The starting design is an 80-residue helical minibinder that lays its first two helices against a mostly looped surface of its target, an Ada DNA repair metal-binding domain-containing protein from Pseudomonadota. Nothing here has been assayed: the structures and all effects on binding are a model's predictions.

Target sequence: MPIEDPSCEDPARLWRAVQTRDRTQDGAFVYGVRTTGIYCRPSCPSRLALRQHVTFHSDWIAAEADGLRACLRCRPREGTQAKS

Starting binder: SEEARQEAVERILLAVRKQNPAVLREAGLEVHMAGTVEEQIDALARVLHARMSRREIRAALDEVAPGFSEEQLRVARRIQ

The two are predicted to dock like this:
């Protein structure tokens, strides 16, 4: 299967950041949940989906191109301008 | 287990997506906003019954049931 991981980095590291709700990673990537159609910032307080349904995207633009919608709780599009 | 029940919720959402993509948007949001697996099950049931016929719900559940454990089948029956 082709992998459209927007980060060529270790997906396990990205997942760990999500599991720990690491705020330092907010803005570095967003994660999507295929089952709900929602994408979130790493620090989202929502109950985590199962790993097998989680995808990683470099930013909210990539997530929306894949048809995902922004989480209303963590609002990953707001205040998530890329840090350079 | 809690993870097995959550998997059932997520697999049912995928089946609903295939049958009625428009319903997924509402069901996905309501499930996402729920704080516990029990709340996810309740939210999913509520949206499906509001938006789908009993026949459509049964069809989605029948699609996923072959792969479900007993615990997961209980989730499906609860939603139905």
């Amino acid at each position: 299967m082709p992998i459209e991981d927007p980060s060529c980095e270790d997906p396990a590291r990205l997942w760990r950041a999500v599991q720990t709700r690491d705020r330092t990673q907010d803005g570095a990537f967003v994660y999507g949940v295929r089952t709900t159609g929602i994408y979130c910032r790493p620090s989202c307080p929502s109950r985590l989906a199962l790993r097998q349904h989680v995808t990683f995207h470099s930013d909210w633009i990539a997530a929306e191109a894949d048809g995902l919608r922004a989480c209303l709780r963590c609002r990953p599009r707001e205040g998530t301008q890329a840090k350079s | 287990s809690e993870e097995a029940r959550q998997e059932a919720v997520e697999r049912i959402l995928l089946a609903v997506r295939k049958q009625n993509p428009a319903v997924l948007r509402e069901a996905g949001l309501e499930v996402h906003m729920a704080g516990t697996v029990e709340e996810q099950i309740d939210a999913l049931a509520r949206v499906l019954h509001a938006r789908m016929s009993r026949r459509e719900i049964r069809a989605a559940l029948d699609e996923v049931a072959p792969g479900f454990s007993e615990e997961q089948l209980r989730v499906a029956r609860r939603i139905q």

From the binder's first helix, Glu2 and Gln6 engage the target's Arg47, while Glu10, Leu13 and Leu14 gather around the target's Thr35. From the second, Leu29, His32 and Met33 meet the target around Cys71, Leu72 and Arg73. Each candidate is made by editing the incumbent, the best binder so far, and is compared with it.

What happens on changing glutamine 6 to tyrosine? The glutamine hydrogen-bonds to the target's Arg47 and Leu48 backbone and rests against its Leu50. The candidate ranks worse. It has no reliable modelled pose, but a bulky ring probably cannot reproduce the bonds of a slender amide.

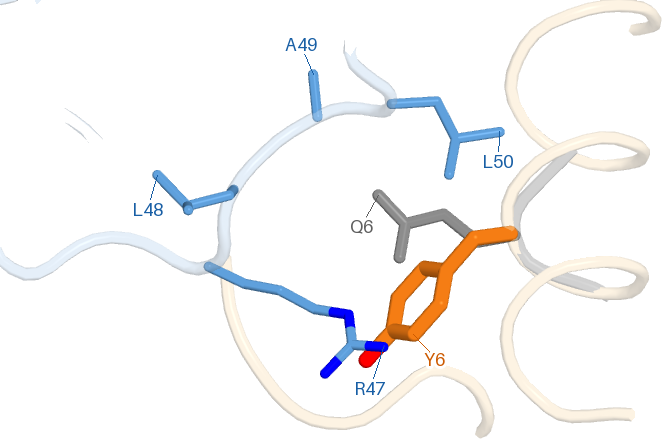
Glutamine 6 to tyrosine, overlaid on the earlier pose near Arg47, Leu48 and Leu50, with the old side chain gray, the new one orange and target residues blue. These views use one predicted model apiece and draw its polar contacts as dashes; the text follows the consensus of the predictions, so the two can differ.

How about glutamate 10 to arginine? This first-helix glutamate sits among the target's Thr35, Ala49, Leu50 and His53, hydrogen-bonding to Thr35 and the Leu50 backbone. The result is a far poorer predicted binder, with no dependable placement. Arginine donates hydrogen bonds where glutamate accepts them, a likely mismatch beside a backbone NH.

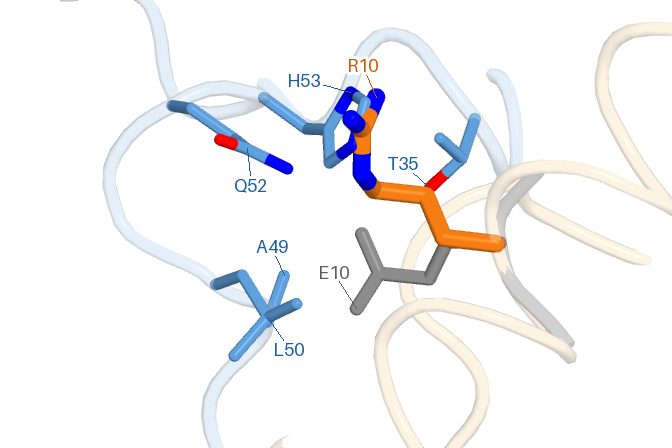
Glutamate 10 to arginine, overlaid on the earlier pose by the target's Thr35, Leu50 and His53.

And glutamate 10 to lysine, a slimmer side chain in that same nook? It too ranks far worse, and its pose is uncertain. Together, the two results suggest that a long, positive side chain does not suit this site, so the starting design remains the incumbent.

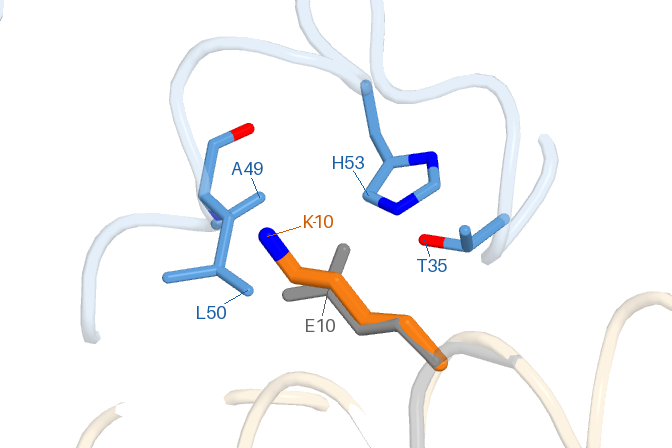
Glutamate 10 to lysine, overlaid on the earlier pose by the target's Thr35, Ala49, Leu50 and His53.

What comes of pairing leucine 29 to glutamate with glycine 35 to arginine? The leucine, in the second helix, leans on the target's Leu72, and the glycine, in a loop, grazes the target's Arg47. This candidate ranks better and becomes the incumbent. Glu29 keeps the Leu72 contact and Arg35 still only brushes Arg47, while the binder's His32 loses touch with the target's Thr36. An acid near the target's Arg69 may help, but neither edit can be credited alone.

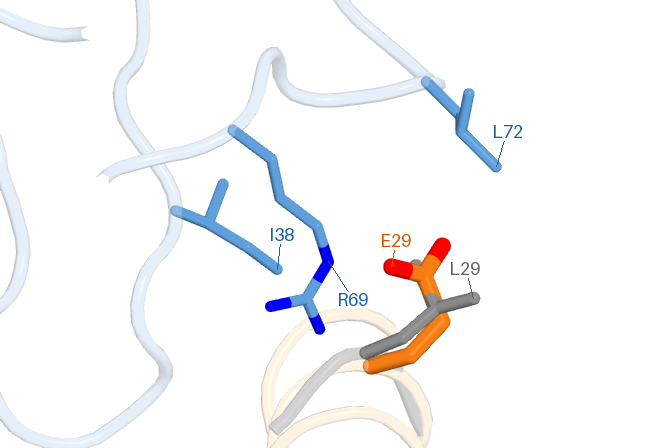
Leucine 29 to glutamate, with the target's Ile38, Arg69 and Leu72.

What about glutamine 6 to serine, at the position that links the target's Arg47, Leu48 and Leu50? Predicted binding is far poorer. Serine still hydrogen-bonds to Arg47 but gives up the other partners, apparently for lack of reach. Elsewhere, the binder's Glu3 leaves Leu50, and its Arg17 loses a hydrogen bond to the target's Arg34 backbone.

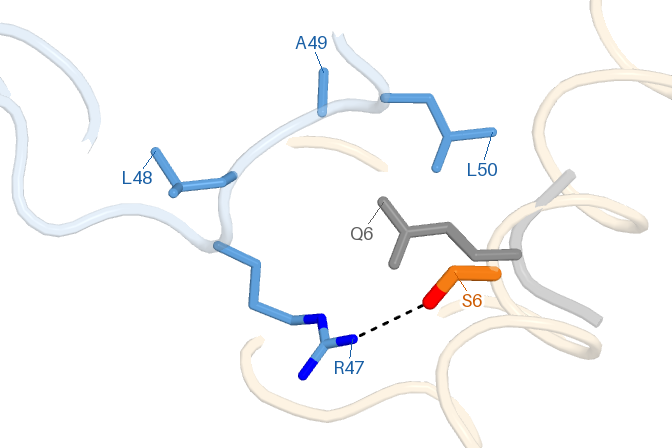
Glutamine 6 to serine, beside the target's Arg47, Leu48 and Leu50.

How does leucine 13 to asparagine fare? The leucine presses against the target's Thr35 from the first helix. The edit ranks far worse. Asparagine only skims the target's Thr35 and Thr36, which suggests that a greasy cover for the threonine's methyl group matters here.

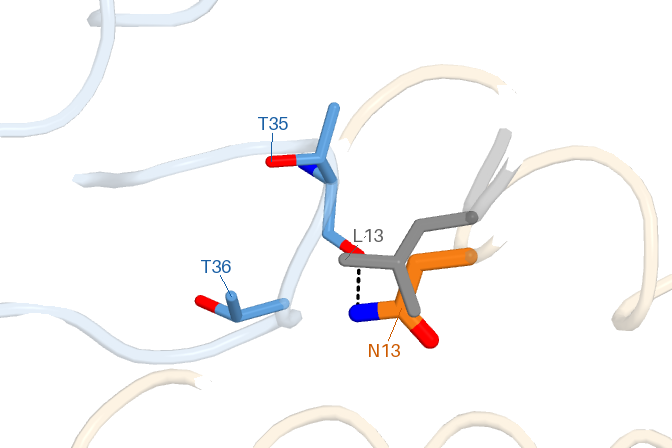
Leucine 13 to asparagine, with the target's Thr35 and Thr36.

What does glutamate 10 to glutamine do? In the incumbent, the glutamate touches the target's Thr35, Ala49, Leu50 and His53, hydrogen-bonding to His53 and the Leu50 backbone. The candidate ranks about the same and is not kept. Glutamine hydrogen-bonds to Thr35 and stays against His53, but releases Ala49 and Leu50. The binder's Glu7 gains bonds to the target's Gln52 and His53, perhaps compensating, while Arg17 loses its backbone bond. A negative charge thus seems optional at position 10.

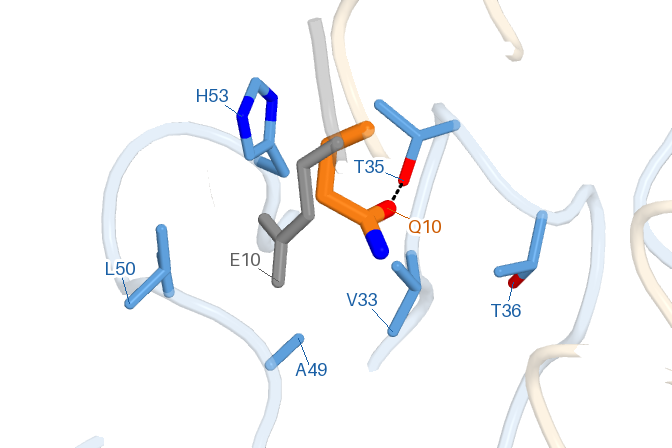
Glutamate 10 to glutamine, among the target's Thr35, Ala49, Leu50 and His53.

Where does glutamate 29 to glutamine lead when combined with threonine 36 to tryptophan? The glutamate lies against the target's Leu72, and the binder's loop threonine is in faint contact with the target's Arg47. The pair makes a far poorer predicted binder that settles into no trustworthy pose. The lost charge, the added bulk or both could be responsible.

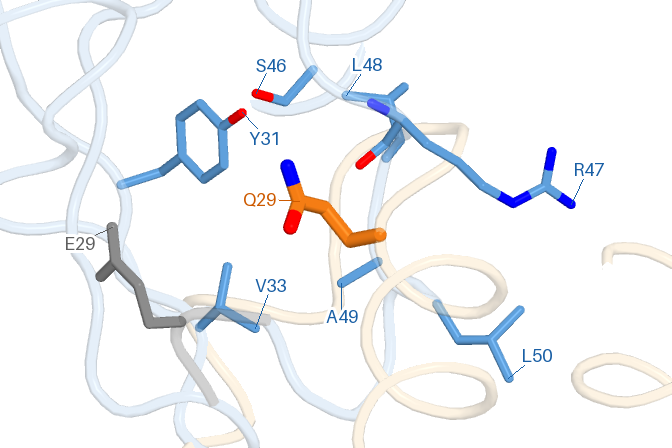
Glutamate 29 to glutamine, from a variant overlaid on the earlier pose, with target residues including Ser46, Arg47 and Leu50.

What follows from alanine 60 to valine, at a fourth-helix position with no lasting target contact? It ranks better, and the edit is carried forward. Valine makes no lasting contact either, so the interface does not explain the gain. An effect on the binder's own packing is only a guess.

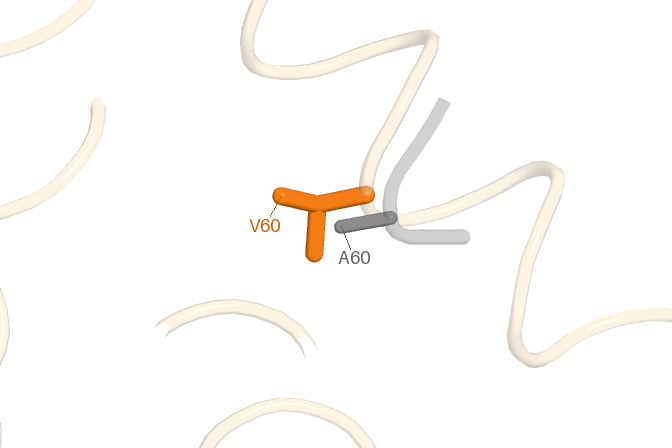
Alanine 60 to valine, with no target residue close enough to draw.

How about leucine 24 to phenylalanine? This second-helix leucine just reaches the target's Thr35. The candidate is a better predicted binder and takes over as incumbent. The ring lies across the target's Thr35, Thr36 and Gly37, probably covering surface that leucine left open. Glycine has no side chain, which leaves room for a flat ring to approach the backbone.

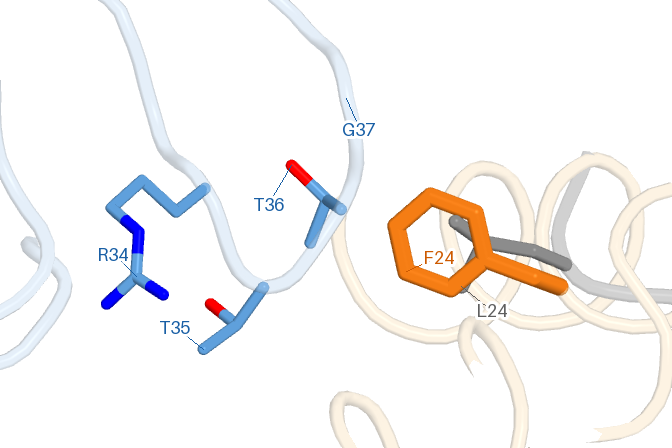
Leucine 24 to phenylalanine, against the target's Thr35, Thr36 and Gly37.

What if phenylalanine 24 to tyrosine comes with glutamate 29 to leucine? The phenylalanine covers the target's Thr35 to Gly37, and the glutamate now forms a salt bridge with the target's Arg69 as well as touching Leu72. This combination ranks worse. Tyrosine hydrogen-bonds to the backbone of the target's Arg34, Thr35 and Gly37 but nestles only against Thr35, and leucine keeps Leu72 without the salt bridge. The binder's Glu10 also slips off the target's Ala49 and Leu50. New hydrogen bonds, here and from Glu7 and Glu10, seem not to repay the losses, though the blame cannot be divided between the edits.

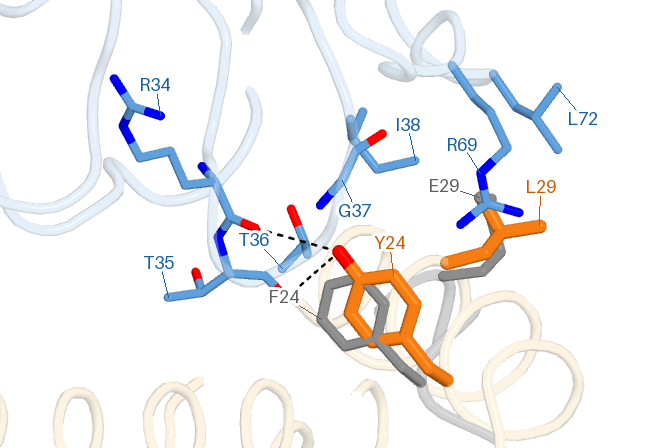
Phenylalanine 24 to tyrosine and glutamate 29 to leucine, with the target's Arg34 to Gly37, Arg69 and Leu72.

What is the effect of glutamate 7 to arginine, where the first helix rests on the target's Leu50? A poorer predicted binder results. Arginine hardly meets Leu50, the binder's Gln6 loses that residue too, and Glu10 loses the target's Ala49 and its bond to the Leu50 backbone. The edit appears to unsettle its neighbours on the helix.

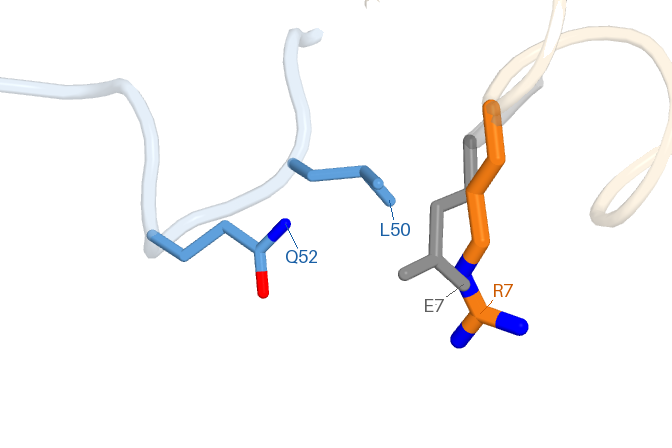
Glutamate 7 to arginine, near the target's Leu50 and Gln52.

How does glutamine 6 to serine behave alongside glycine 67 to serine? The glutamine still bonds to the target's Arg47 and Leu48 and touches Leu50, while the glycine sits in a loop with no regular target contact. The candidate ranks far worse. Ser6 merely brushes Arg47, Ser67 finds no steady partner, and the binder's Glu10 and Leu14 part from the target's Ala49 and His53, respectively. Since serine at position 6 was costly by itself, it is the likelier cause.

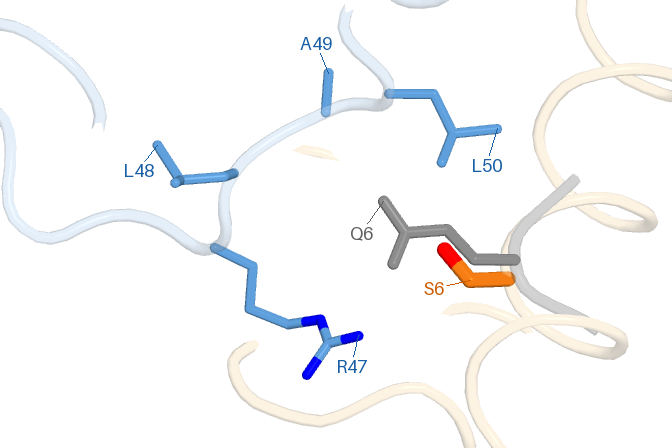
Glutamine 6 to serine, with the target's Arg47 to Leu50.

What about glutamate 7 to leucine together with glutamate 29 to alanine? The former touches the target's Leu50, and the latter its Arg69 and Leu72. Together they rank far worse. Leucine keeps the Leu50 contact, yet the binder's Gln6 and Glu10 lose the same contacts as with arginine at position 7. Alanine gives up both the salt bridge and Leu72, only grazing the target's Thr36 and Arg69. Either edit, or both, may account for the drop.

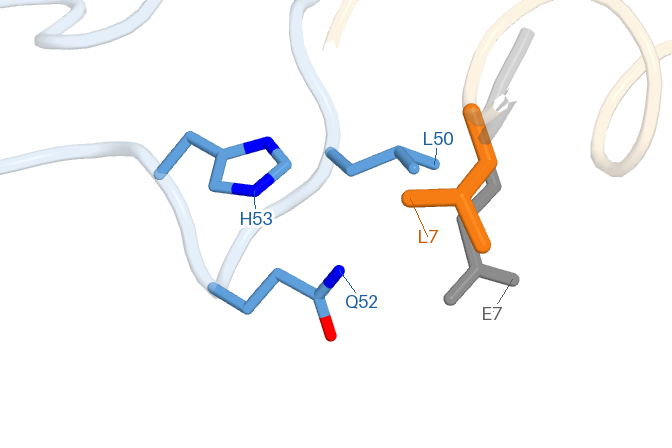
Glutamate 7 to leucine, by the target's Leu50, Gln52 and His53.

What happens with arginine 35 to glutamine, at the binder loop position that skims the target's Arg47? The ranking is essentially unchanged, and the incumbent keeps its arginine. Glutamine makes only glancing contact with the target's Pro45, Arg47 and Arg73. The charge here seems unimportant, which hints that Glu29 drove the earlier paired gain, although the loss of glycine may also have counted.

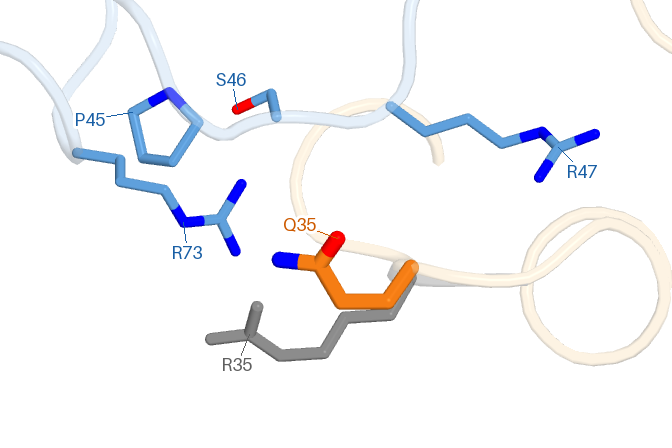
Arginine 35 to glutamine, near the target's Pro45, Arg47 and Arg73.

How do leucine 14 to tryptophan and phenylalanine 24 to proline work together? The leucine touches the target's Thr35 and His53, and the phenylalanine spans Thr35 to Gly37. This is a poorer predicted binder. Tryptophan trades His53 for the target's Arg34, proline leaves the ring's patch for slight contact with the target's Arg69, and the binder's Glu10 loses its snug fit with Ala49 and Leu50. Removing the ring probably hurts, and proline can distort a helix, but tryptophan's share is unknown.

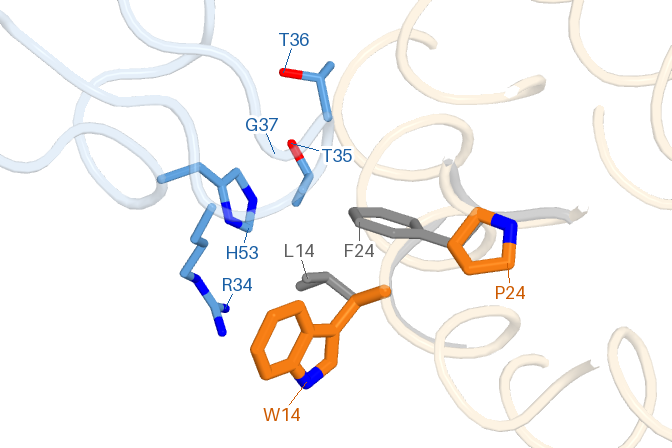
Leucine 14 to tryptophan and phenylalanine 24 to proline, with the target's Arg34 to Gly37 and His53.

And leucine 14 to glutamate alone, at that contact with the target's Thr35 and His53? It ranks far worse, and the model cannot place it with confidence. A plausible reason is that it forces a charge into a spot suited to nonpolar contact, one helical turn from the binder's already acidic Glu10.

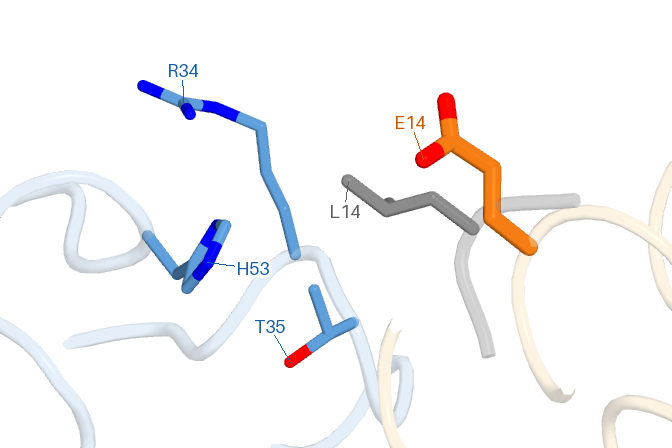
Leucine 14 to glutamate, with the target's Arg34, Thr35 and His53.

The best design overall carries leucine 24 to phenylalanine, leucine 29 to glutamate, glycine 35 to arginine and alanine 60 to valine. It ranks far better than the start, and its interface is predicted with confidence.

Final binder: SEEARQEAVERILLAVRKQNPAVFREAGEEVHMARTVEEQIDALARVLHARMSRREIRAVLDEVAPGFSEEQLRVARRIQ

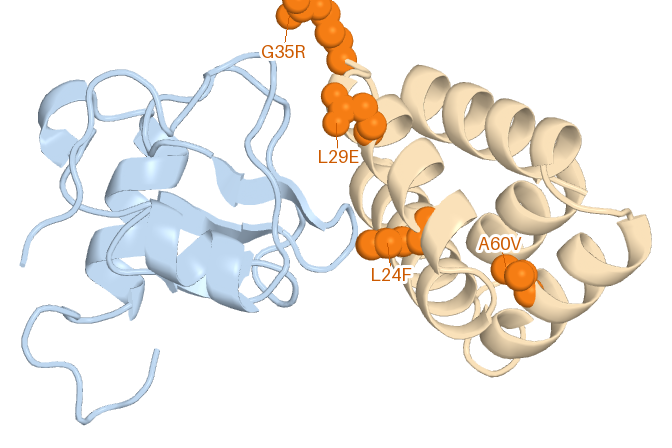
The whole final complex, with the target pale blue, the binder pale orange and the side chains that differ from the start as orange spheres.

The predictions favor a binder that surrounds the target's Thr35 with nonpolar side chains: leucines at positions 13 and 14, and a phenylalanine at 24 that extends over the target's Thr36 and Gly37. Along the target's Arg47 to Leu50, they favor glutamine at 6, glutamate at 7, and glutamate or glutamine at 10. Glutamate at 29 looks well matched to the target's Arg69 and Leu72, though it was never edited alone. Valine at 60 is favored for reasons the contacts do not reveal. The binder's Glu2, His32 and Met33 also hold the modelled interface, but no edit tested them.

The changes to avoid, on these predictions, are a positive charge at 7 or 10, a much shorter or bulkier residue at 6, and a polar or charged replacement for the leucines at 13 and 14.